Side-chain requirements of an antibody Fv directed at the GfsA carrier domain

The target was a carrier domain of the polyketide synthase GfsA from Streptomyces halstedii. Its site was a largely helical surface on which hydrophobic side chains lay among charged and polar ones. All structures and outcomes described here were predicted by a structural model and, although plausible, were not verified by experiment.

Target sequence: QELLDFVCEHTAAVLGHSGAGMVDPGRGFLEAGVDSLAAVELRNRIGGVLGIRLSATLVFDYPSPVLLAGHIGEQL

Starting Fv: VH: QVQLVQSGAEVKKPGASVKVSCKASGYTFTSRYINWVRQAPGQGLEWMGDINPDDGDTQYDKKFQGRVTMTRDTSISTAYMELSRLRSDDTAVYYCARPFGRRKFSRVLYVWGQGTTVTVSS VL: DIQMTQSPSFLSASVGDRVTITCRASQGINNNLAWYQQKPEKAPKRLIYAADVLASGVPSRFSGSGSGTEFTLTISSLQPEDFATYYCQQHDSSLITFGQGTKLEIK

Predicted structure:
């Protein structure tokens, strides 16, 4: 839950939303409006905060907040 | 539920030592650093140092170097902060706090204990 | 060490006001700044981190901005529950430092 909240917080920030509550955790990033530039920014923000290296294709490999949080949990 | 629960209030005389405990639950204790922050009455927050519970490695602010010792017991998921040679200006609320992750960017203090009041008076 | 200086130290405002608190770092910290809210006899609660990322459960009237050395916390329409002391904290280095605090009173 901490990781899912974390992913949603950063997704909201990248999309310019007013908070994590505007992010549907089950909806695909592409459907939510995350383009290729936003996807790179999301990866960089998350990787920077966690101090881990993340794949250049992260948002495509794990295309929703739930799936991305699950992947990050496995890496940690 | 992730929690940090601290030991109860202490009253000490100048020159004594105090040891405050911080018991973690709801997560893997060794996965995150434990930070100690104090707050004197009417004053701001003051970082004292941290400990990596996995290997016991510590980092102290230079103000407390030589007087503070941070330890942990992984078998009971508990961190400790001991402050020696107490003075009246050590009177404060002492907090333990856990960041989100292990690296510098993740040193945002995410989970806080309830605080332990230490009073040093003659 | 990175020094953090907040201004103002004390602020009095009315319900509904827009409130701005500033925090200055003694050296560049990129966007590595957090804001905390602390009510009397309670531990601090995180509001914002990475300069502008709103923590989950924090009302949208709170926002953060800034980079480098100057940062702001804004409350767009002050509510009675917002009276508290606010602290900034840099998270750019392994040595954590806090601003001295801004006490916000409702009048």
């Amino acid at each position: 839950q901490e990781l899912l909240d974390f992913v949603c917080e950063h997704t909201a920030a990248v999309l310019g939303h007013s908070g994590a509550g505007m992010v549907d955790p089950g909806r695909g990033f592409l459907e939510a409006g995350v383009d290729s530039l936003a996807a790179v920014e999301l990866r960089n923000r998350i990787g920077g905060v966690l101090g881990i290296r993340l794949s250049a294709t992260l948002v495509f490999d794990y295309p929703s907040p739930v799936l991305l949080a699950g992947h990050i949990g496995e890496q940690l | 539920q992730v929690q940090l629960v601290q030991s109860g209030a202490e009253v000490k005389k100048p020159g004594a030592s105090v040891k405050v405990s911080c018991k973690a639950s709801g997560y893997t204790f060794t996965s995150r650093y434990i930070n100690w922050v104090r707050q004197a009455p009417g004053q701001g927050l003051e970082w004292m140092g941290d400990i990596n519970p996995d290997d016991g490695d510590t980092q102290y602010d230079k103000k407390f170097q030589g007087r503070v010792t941070m330890t942990r017991d992984t078998s009971i998921s508990t961190a400790y902060m001991e402050l020696s040679r107490l003075r009246s200006d050590d009177t404060a609320v002492y907090y333990c706090a856990r960041p989100f992750g292990r690296r510098k960017f993740s040193r945002v203090l995410y989970v806080w204990g309830q605080g332990t009041t230490v009073t040093v008076s003659s | 060490d990175i020094q953090m200086t907040q201004s103002p130290s004390f602020l009095s405002a009315s319900v509904g006001d827009r409130v701005t608190i500033t925090c200055r770092a003694s050296q560049g910290i990129n966007n590595n700044l957090a804001w905390y809210q602390q009510k009397p006899e309670k531990a601090p609660k995180r509001l914002i981190y990475a300069a502008d990322v709103l923590a989950s459960g924090v009302p949208s009237r709170f926002s953060g901005s800034g980079s480098g050395t100057e940062f702001t916390l804004t409350i767009s329409s002050l509510q009675p529950e917002d009276f508290a002391t606010y602290y900034c904290q840099q998270h750019d280095s392994s040595l954590i430092t806090f601003g001295q605090g801004t006490k916000l009173e409702i009048k």

Residues are numbered sequentially along each chain, with binder residues marked VH or VL and target residues left without a prefix. In the starting design, CDR-H3 set VH F100 against E2, L3, F6 and L50, while VH R98 formed a salt bridge with E2. VL Y49, V53 and S56 gathered around E9, the first two also meeting H10, and VL D52 paired with R45. Each mutant was compared with the best design up to that point, termed the parent sequence.

1. The mutant VH F100K + VL Y49V + VL D52R + VL V53L scored below the parent sequence. It could not be placed reliably on the target, so its contacts were unknown. Plausible costs were a charge in the hydrophobic patch, the loss of the tyrosine's hydrogen bonds to E9 and H10, and an arginine facing R45.

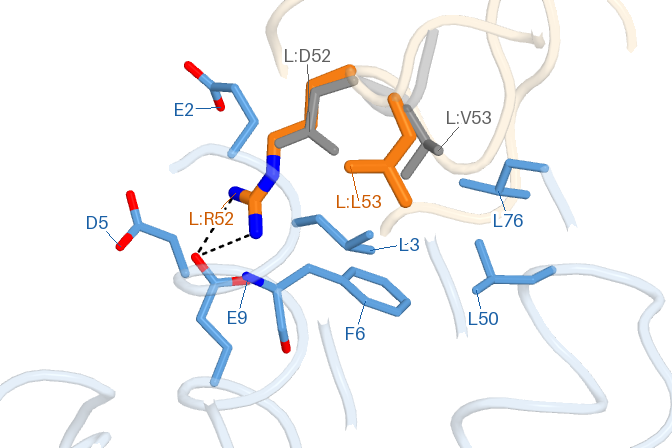
VL V53L and VL D52R with target E2, F6 and E9, the old binder laid onto the new pose (old side chains gray, new ones orange, target residues blue). The close-ups each come from a single predicted structure, whose polar contacts are dashed; the description keeps to bonds found in a majority of the models.

2. VH R103Q + VH F105P scored about level with the parent sequence, which was retained. The glutamine rested against L50 and G51 in place of the arginine's hydrogen bond to the G51 backbone. The proline sat closer to G48, and VH S106 reached L50, so added packing may have offset the lost bond.

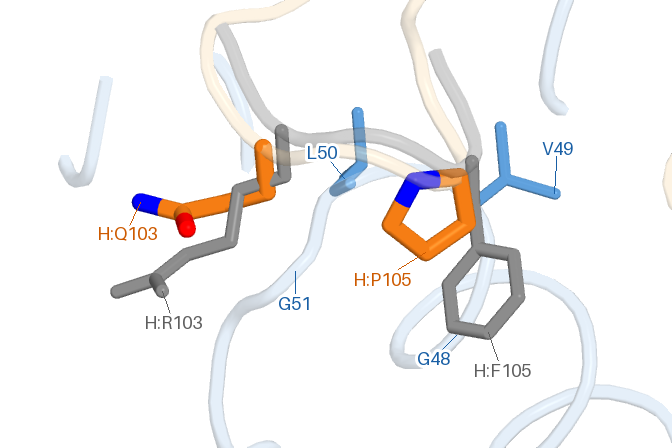
VH R103Q and VH F105P beside target G48 to G51.

3. VH F100L + VH S106A + VH Y110F + VL N31Y was predicted to bind more tightly and became the parent sequence. The leucine kept the phenylalanine's partners, the alanine met L50 as well as V49, and VH F110 shifted from E2 to F6. In CDR-L1, VL Y31 lay against R45, where the asparagine had made no stable contact. Shedding hydroxyl groups probably suited the nonpolar patch, although no single mutation could be credited.

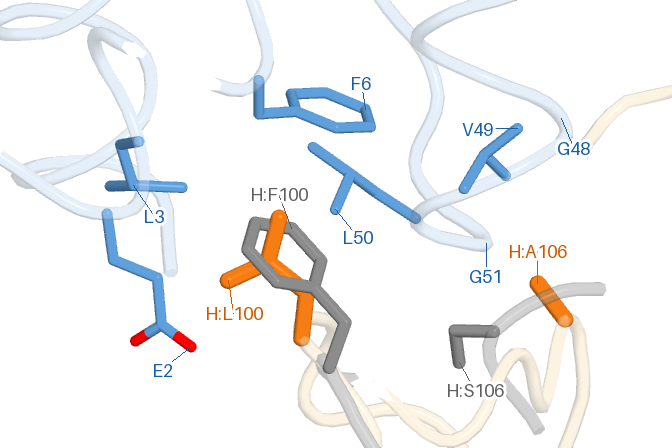
VH F100L and VH S106A with target L3, F6, V49 and L50.

4. By the model, VH G101N + VH V108M + VL Y31E was less likely to bind. No dependable complex emerged to explain this. The two VH positions had only grazed L50 and V49 and may have lacked room for larger residues, while the glutamate, despite its complementary charge, removed the ring that had covered R45.

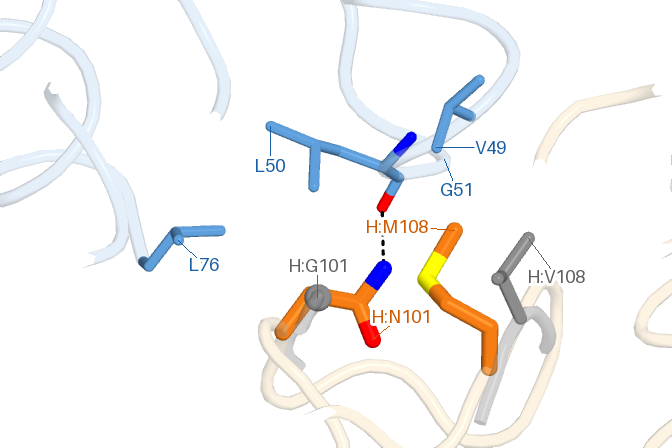
VH G101N and VH V108M near target V49, L50 and L76.

5. VL Y31W + VL V53L scored far below the parent sequence, and its position on the target was uncertain. Both mutations preserved chemical character but added bulk, one at R45 and the other where the valine had fitted against E9, H10 and A13. One or both positions may therefore have been sensitive to size or shape.

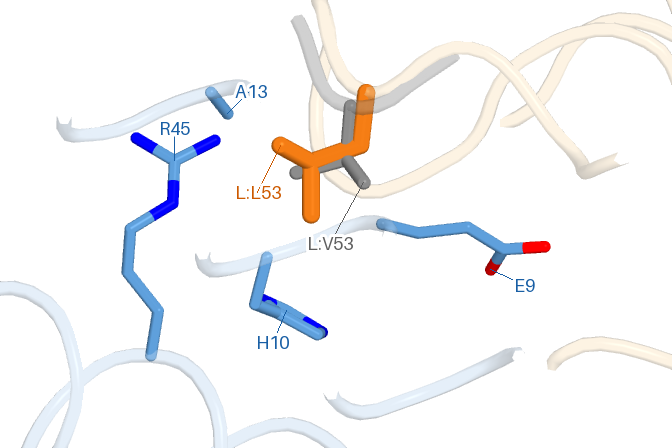
VL V53L with target E9, H10, A13 and R45.

6. Much weaker binding was predicted for VL L54F + VL A55Q, and the model settled on no clear arrangement. The original residues had only brushed the target around E9. However, they lay between VL V53 and VL S56, so enlarging them may have distorted the stretch of CDR-L2 that held this glutamate.

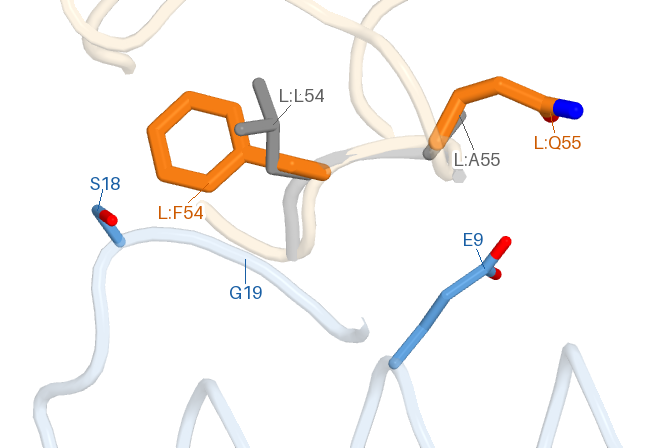
VL L54F and VL A55Q near target E9, S18 and G19.

7. VH R32Y + VH G101W + VL D52M + VL S56H was far less likely to bind, by the model. Without a trustworthy complex, the cause could only be inferred. The VL mutations removed the carboxylate that paired with R45 and the serine that hydrogen-bonded to E9, while the VH mutations put large rings at positions of marginal contact.

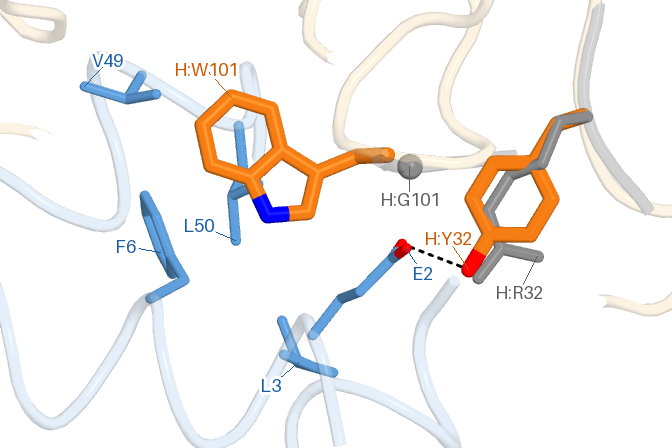
VH G101W and VH R32Y with target L3, F6 and L50, the old binder laid onto the new pose.

8. VH L100F + VH A106P was predicted to bind more weakly. Both positions kept their partners, but VH F110 moved from F6 back to E2, VL Y31 left R45, and VL Y49 lost its contact with target V49. The larger ring or the rigid proline may have altered how the whole Fv was seated.

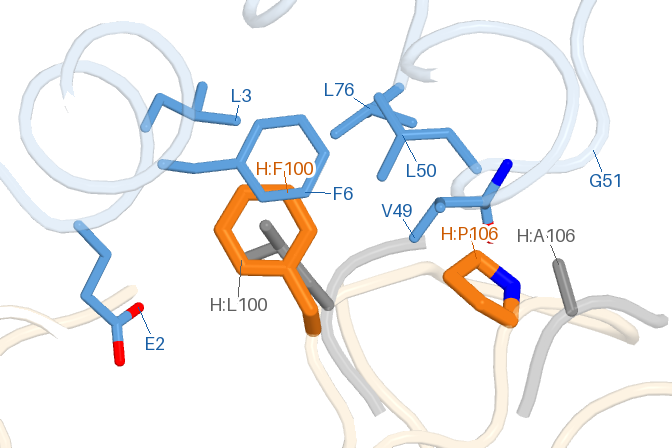
VH L100F and VH A106P with target E2, F6, V49 and L50.

9. VH R103T + VL D92N scored above the parent sequence and replaced it. The arginine had by then merely rested against G51, whereas the threonine hydrogen-bonded to its backbone, and VH F110 gained contact with V49. A short polar residue plausibly suited the exposed glycine backbone. VL position 92 made no stable contact in either form, although an indirect contribution could not be excluded.

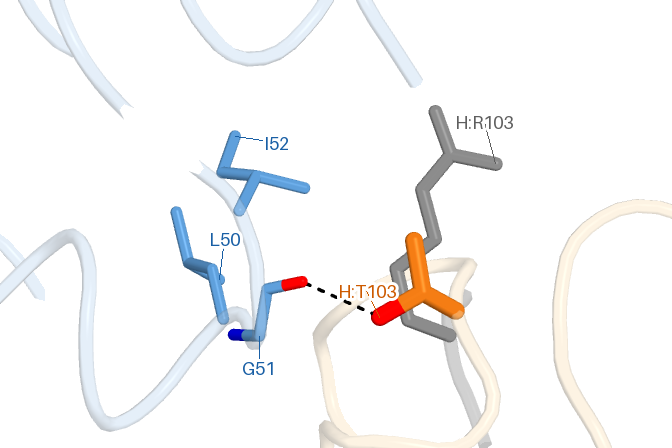
VH R103T beside target L50, G51 and I52.

10. VH R32F + VH L100V + VH G101L scored far below the parent sequence. The valine lost L3, F6 and L50 and, like the new phenylalanine, only skimmed E2. VH L101 took over L3 and F6, and the hydrogen bond from VH T103 moved from the backbone of G51 to that of L50. Together, these changes suggested that CDR-H3 had slipped out of register.

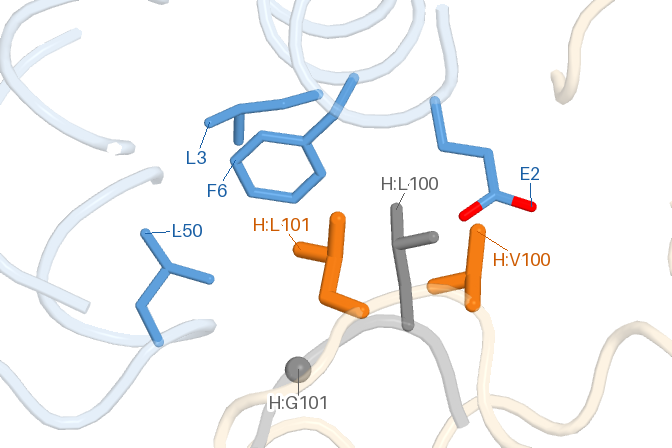
VH L100V and VH G101L with target E2, L3, F6 and L50, the old binder laid onto the new pose.

11. Tighter binding was predicted for VH F105K + VL L33V + VL D52N, which was carried forward. The asparagine replaced the salt bridge to R45 with a hydrogen bond, so a negative charge appeared dispensable there. The lysine remained at the fringe of G48 and G51, and VL V33 stayed off the target. These contacts did not explain the gain.

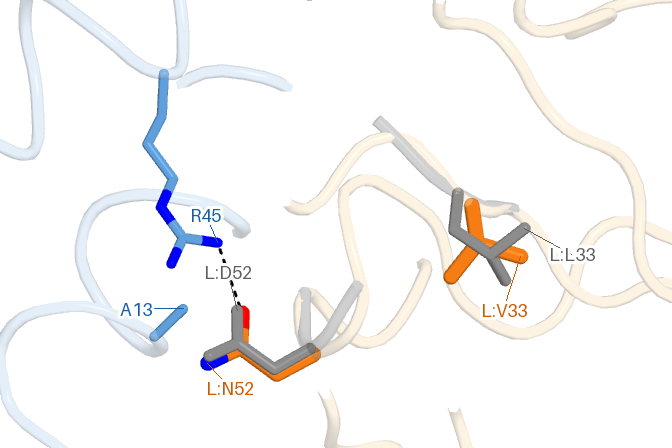
VL D52N and VL L33V with target A13 and R45.

12. The model rated VH L100I + VL H91Y less likely to bind. The isoleucine kept the leucine's partners, and the tyrosine, like the histidine, scarcely reached V49. Despite new backbone hydrogen bonds to L76 and G48, VH T103 lost its bond to G51, VH A106 left L50 and VH F110 left V49. Branching nearer the backbone at VH position 100 may have displaced the loop.

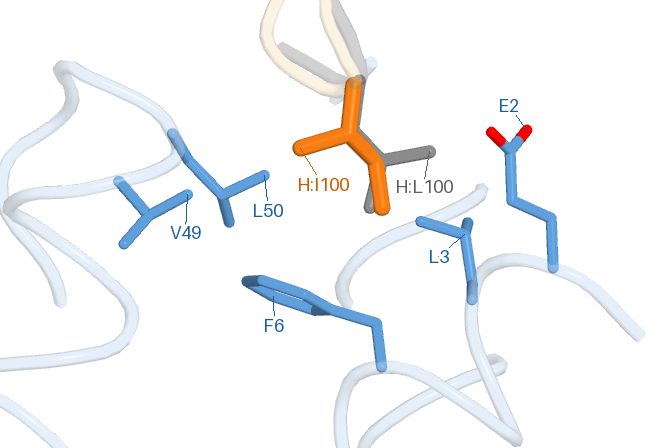
VH L100I among target E2, L3, F6, V49 and L50.

13. VL V53L + VL A55R was predicted to bind much more weakly, and no reliable placement was found. The valine had fitted against E9, H10 and A13, with the alanine at the edge of E9. As in mutants 1, 5 and 6, added bulk in CDR-L2 may have crowded this helix, although neither mutation was tested alone.

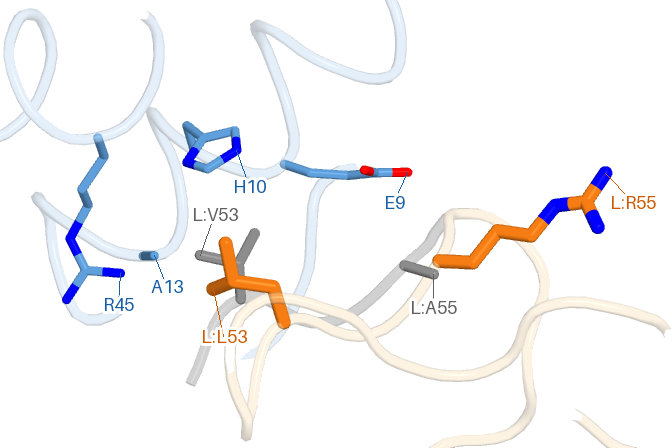
VL V53L and VL A55R with target E9, H10 and A13.

14. VH T103W + VH K105Y scored below the parent sequence. The tryptophan lay against G51 and I52 but gave up the threonine's hydrogen bond, while the tyrosine remained as peripheral as the lysine. New bonds from VH R102 to the Q75 and L76 backbones did not compensate, suggesting that this target loop favored polar partners over large rings.

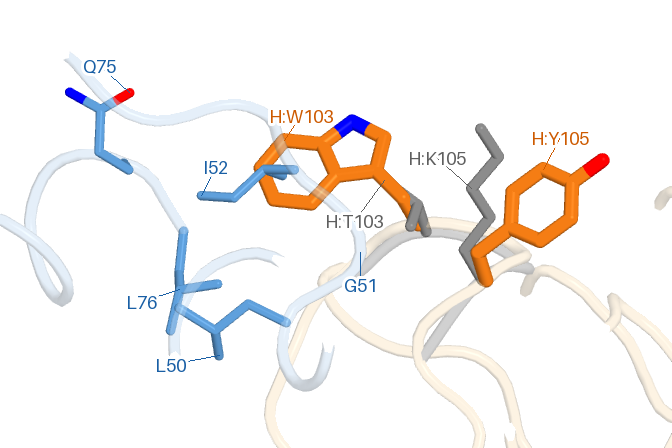
VH T103W and VH K105Y with target G51, I52, Q75 and L76.

15. For VH G101W + VL Y31D, the model predicted far weaker binding. The tryptophan reached V49, L50 and L76, and the aspartate formed a salt bridge with R45. However, VH L100 and VH A106 both lost L50, and VH T103 again switched its hydrogen bond from G51 to L50. The new contacts were apparently a poor exchange for the original loop fit and the tyrosine ring.

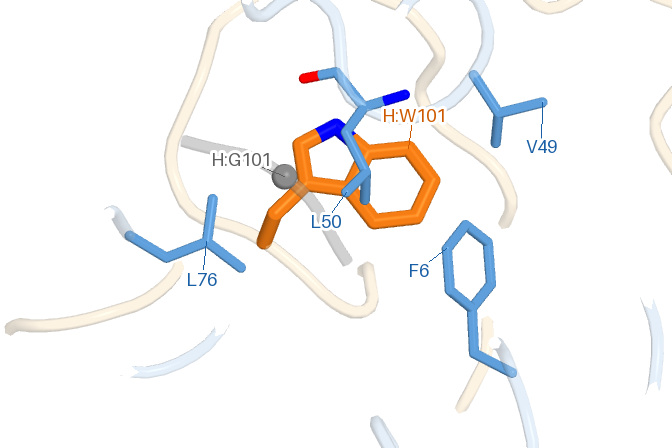
VH G101W with target F6, V49, L50 and L76.

16. VH K104R + VL N32K was more likely to bind, by the model, and became the parent sequence. Neither original residue had held a stable contact. The arginine made none either, the new lysine only brushed G48, and VL N52 lost its hydrogen bond to R45. The contacts thus left the improvement unexplained.

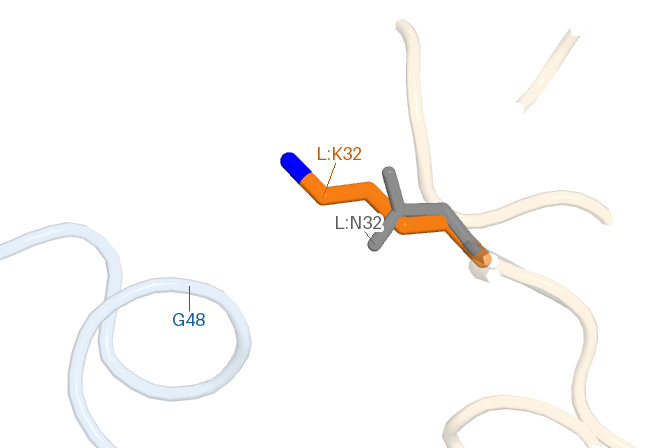
VL N32K near target G48.

17. VL N30S + VL Y31N scored far below the parent sequence. VL position 30 remained off the target, while VL N31 made only glancing contact with R45, and a restored hydrogen bond from VL N52 did not make up the difference. An aromatic ring can lie along an arginine side chain, a broad contact that asparagine was probably too small to supply.

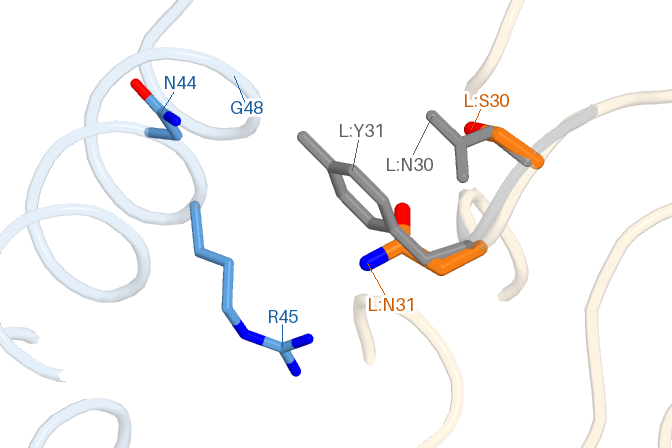
VL Y31N and VL N30S with target N44, R45 and G48.

18. VH K105G + VL Y31N was predicted to bind far more weakly. The glycine gave up most of the lysine's contact with G51, and the asparagine again hardly reached R45. Because this mutant and the preceding one shared only VL Y31N, loss of the tyrosine was the simplest explanation for both.

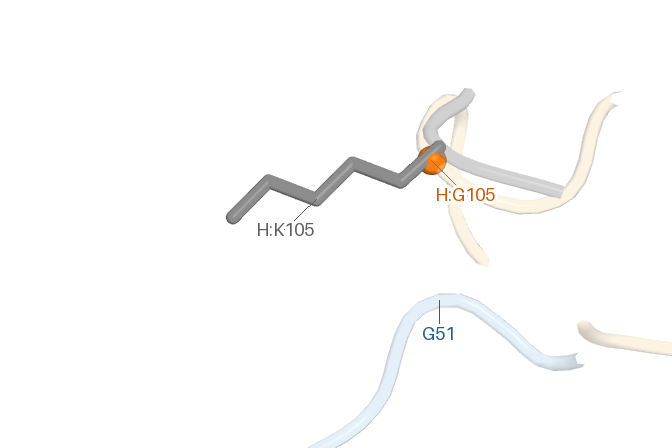
VH K105G beside target G51.

The best design overall was mutant 16, which scored far above the starting Fv and had a confidently predicted interface. It carried VH F100L + R103T + K104R + F105K + S106A + Y110F and VL N31Y + N32K + L33V + D52N + D92N.

Final Fv: VH: QVQLVQSGAEVKKPGASVKVSCKASGYTFTSRYINWVRQAPGQGLEWMGDINPDDGDTQYDKKFQGRVTMTRDTSISTAYMELSRLRSDDTAVYYCARPLGRTRKARVLFVWGQGTTVTVSS VL: DIQMTQSPSFLSASVGDRVTITCRASQGINYKVAWYQQKPEKAPKRLIYAANVLASGVPSRFSGSGSGTEFTLTISSLQPEDFATYYCQQHNSSLITFGQGTKLEIK

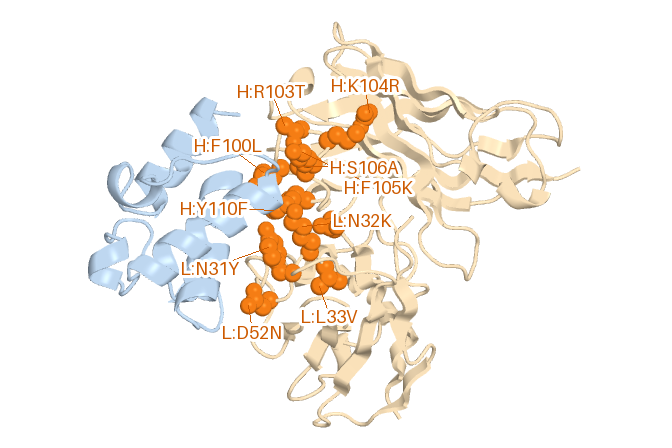
The whole final complex, with the target in pale blue, the binder in pale orange and side chains that differ from the start as orange spheres.

Taken together, the predictions favored a binder that engaged three adjoining regions. The first was the hydrophobic patch of L3, F6, V49 and L50, covered by leucine at VH 100, a small alanine at VH 106 and phenylalanine at VH 110, with glycine retained at VH 101. Polar residues suited its borders, where VH R98 paired with E2 and VH T103 hydrogen-bonded to the G51 backbone.

The second was the helical face bearing E9, H10 and A13. It took hydrogen bonds from VL Y49 and VL S56, a salt bridge from VL R46 and close packing from the compact VL V53. The third was R45, for which the favored partner was tyrosine at VL 31, while a neutral asparagine sufficed at VL 52.

The predictions disfavored designs with larger residues at VL 53 to 55, any of the side chains tried at VH 101, or acidic, smaller or bulkier replacements for VL Y31. Lysine or β-branched residues at VH 100 also appeared only in poorer mutants. Since mutations were always made in groups, these preferences remained inferences. Across them, added contacts were generally not rewarded when they displaced the packing on L50 or R45.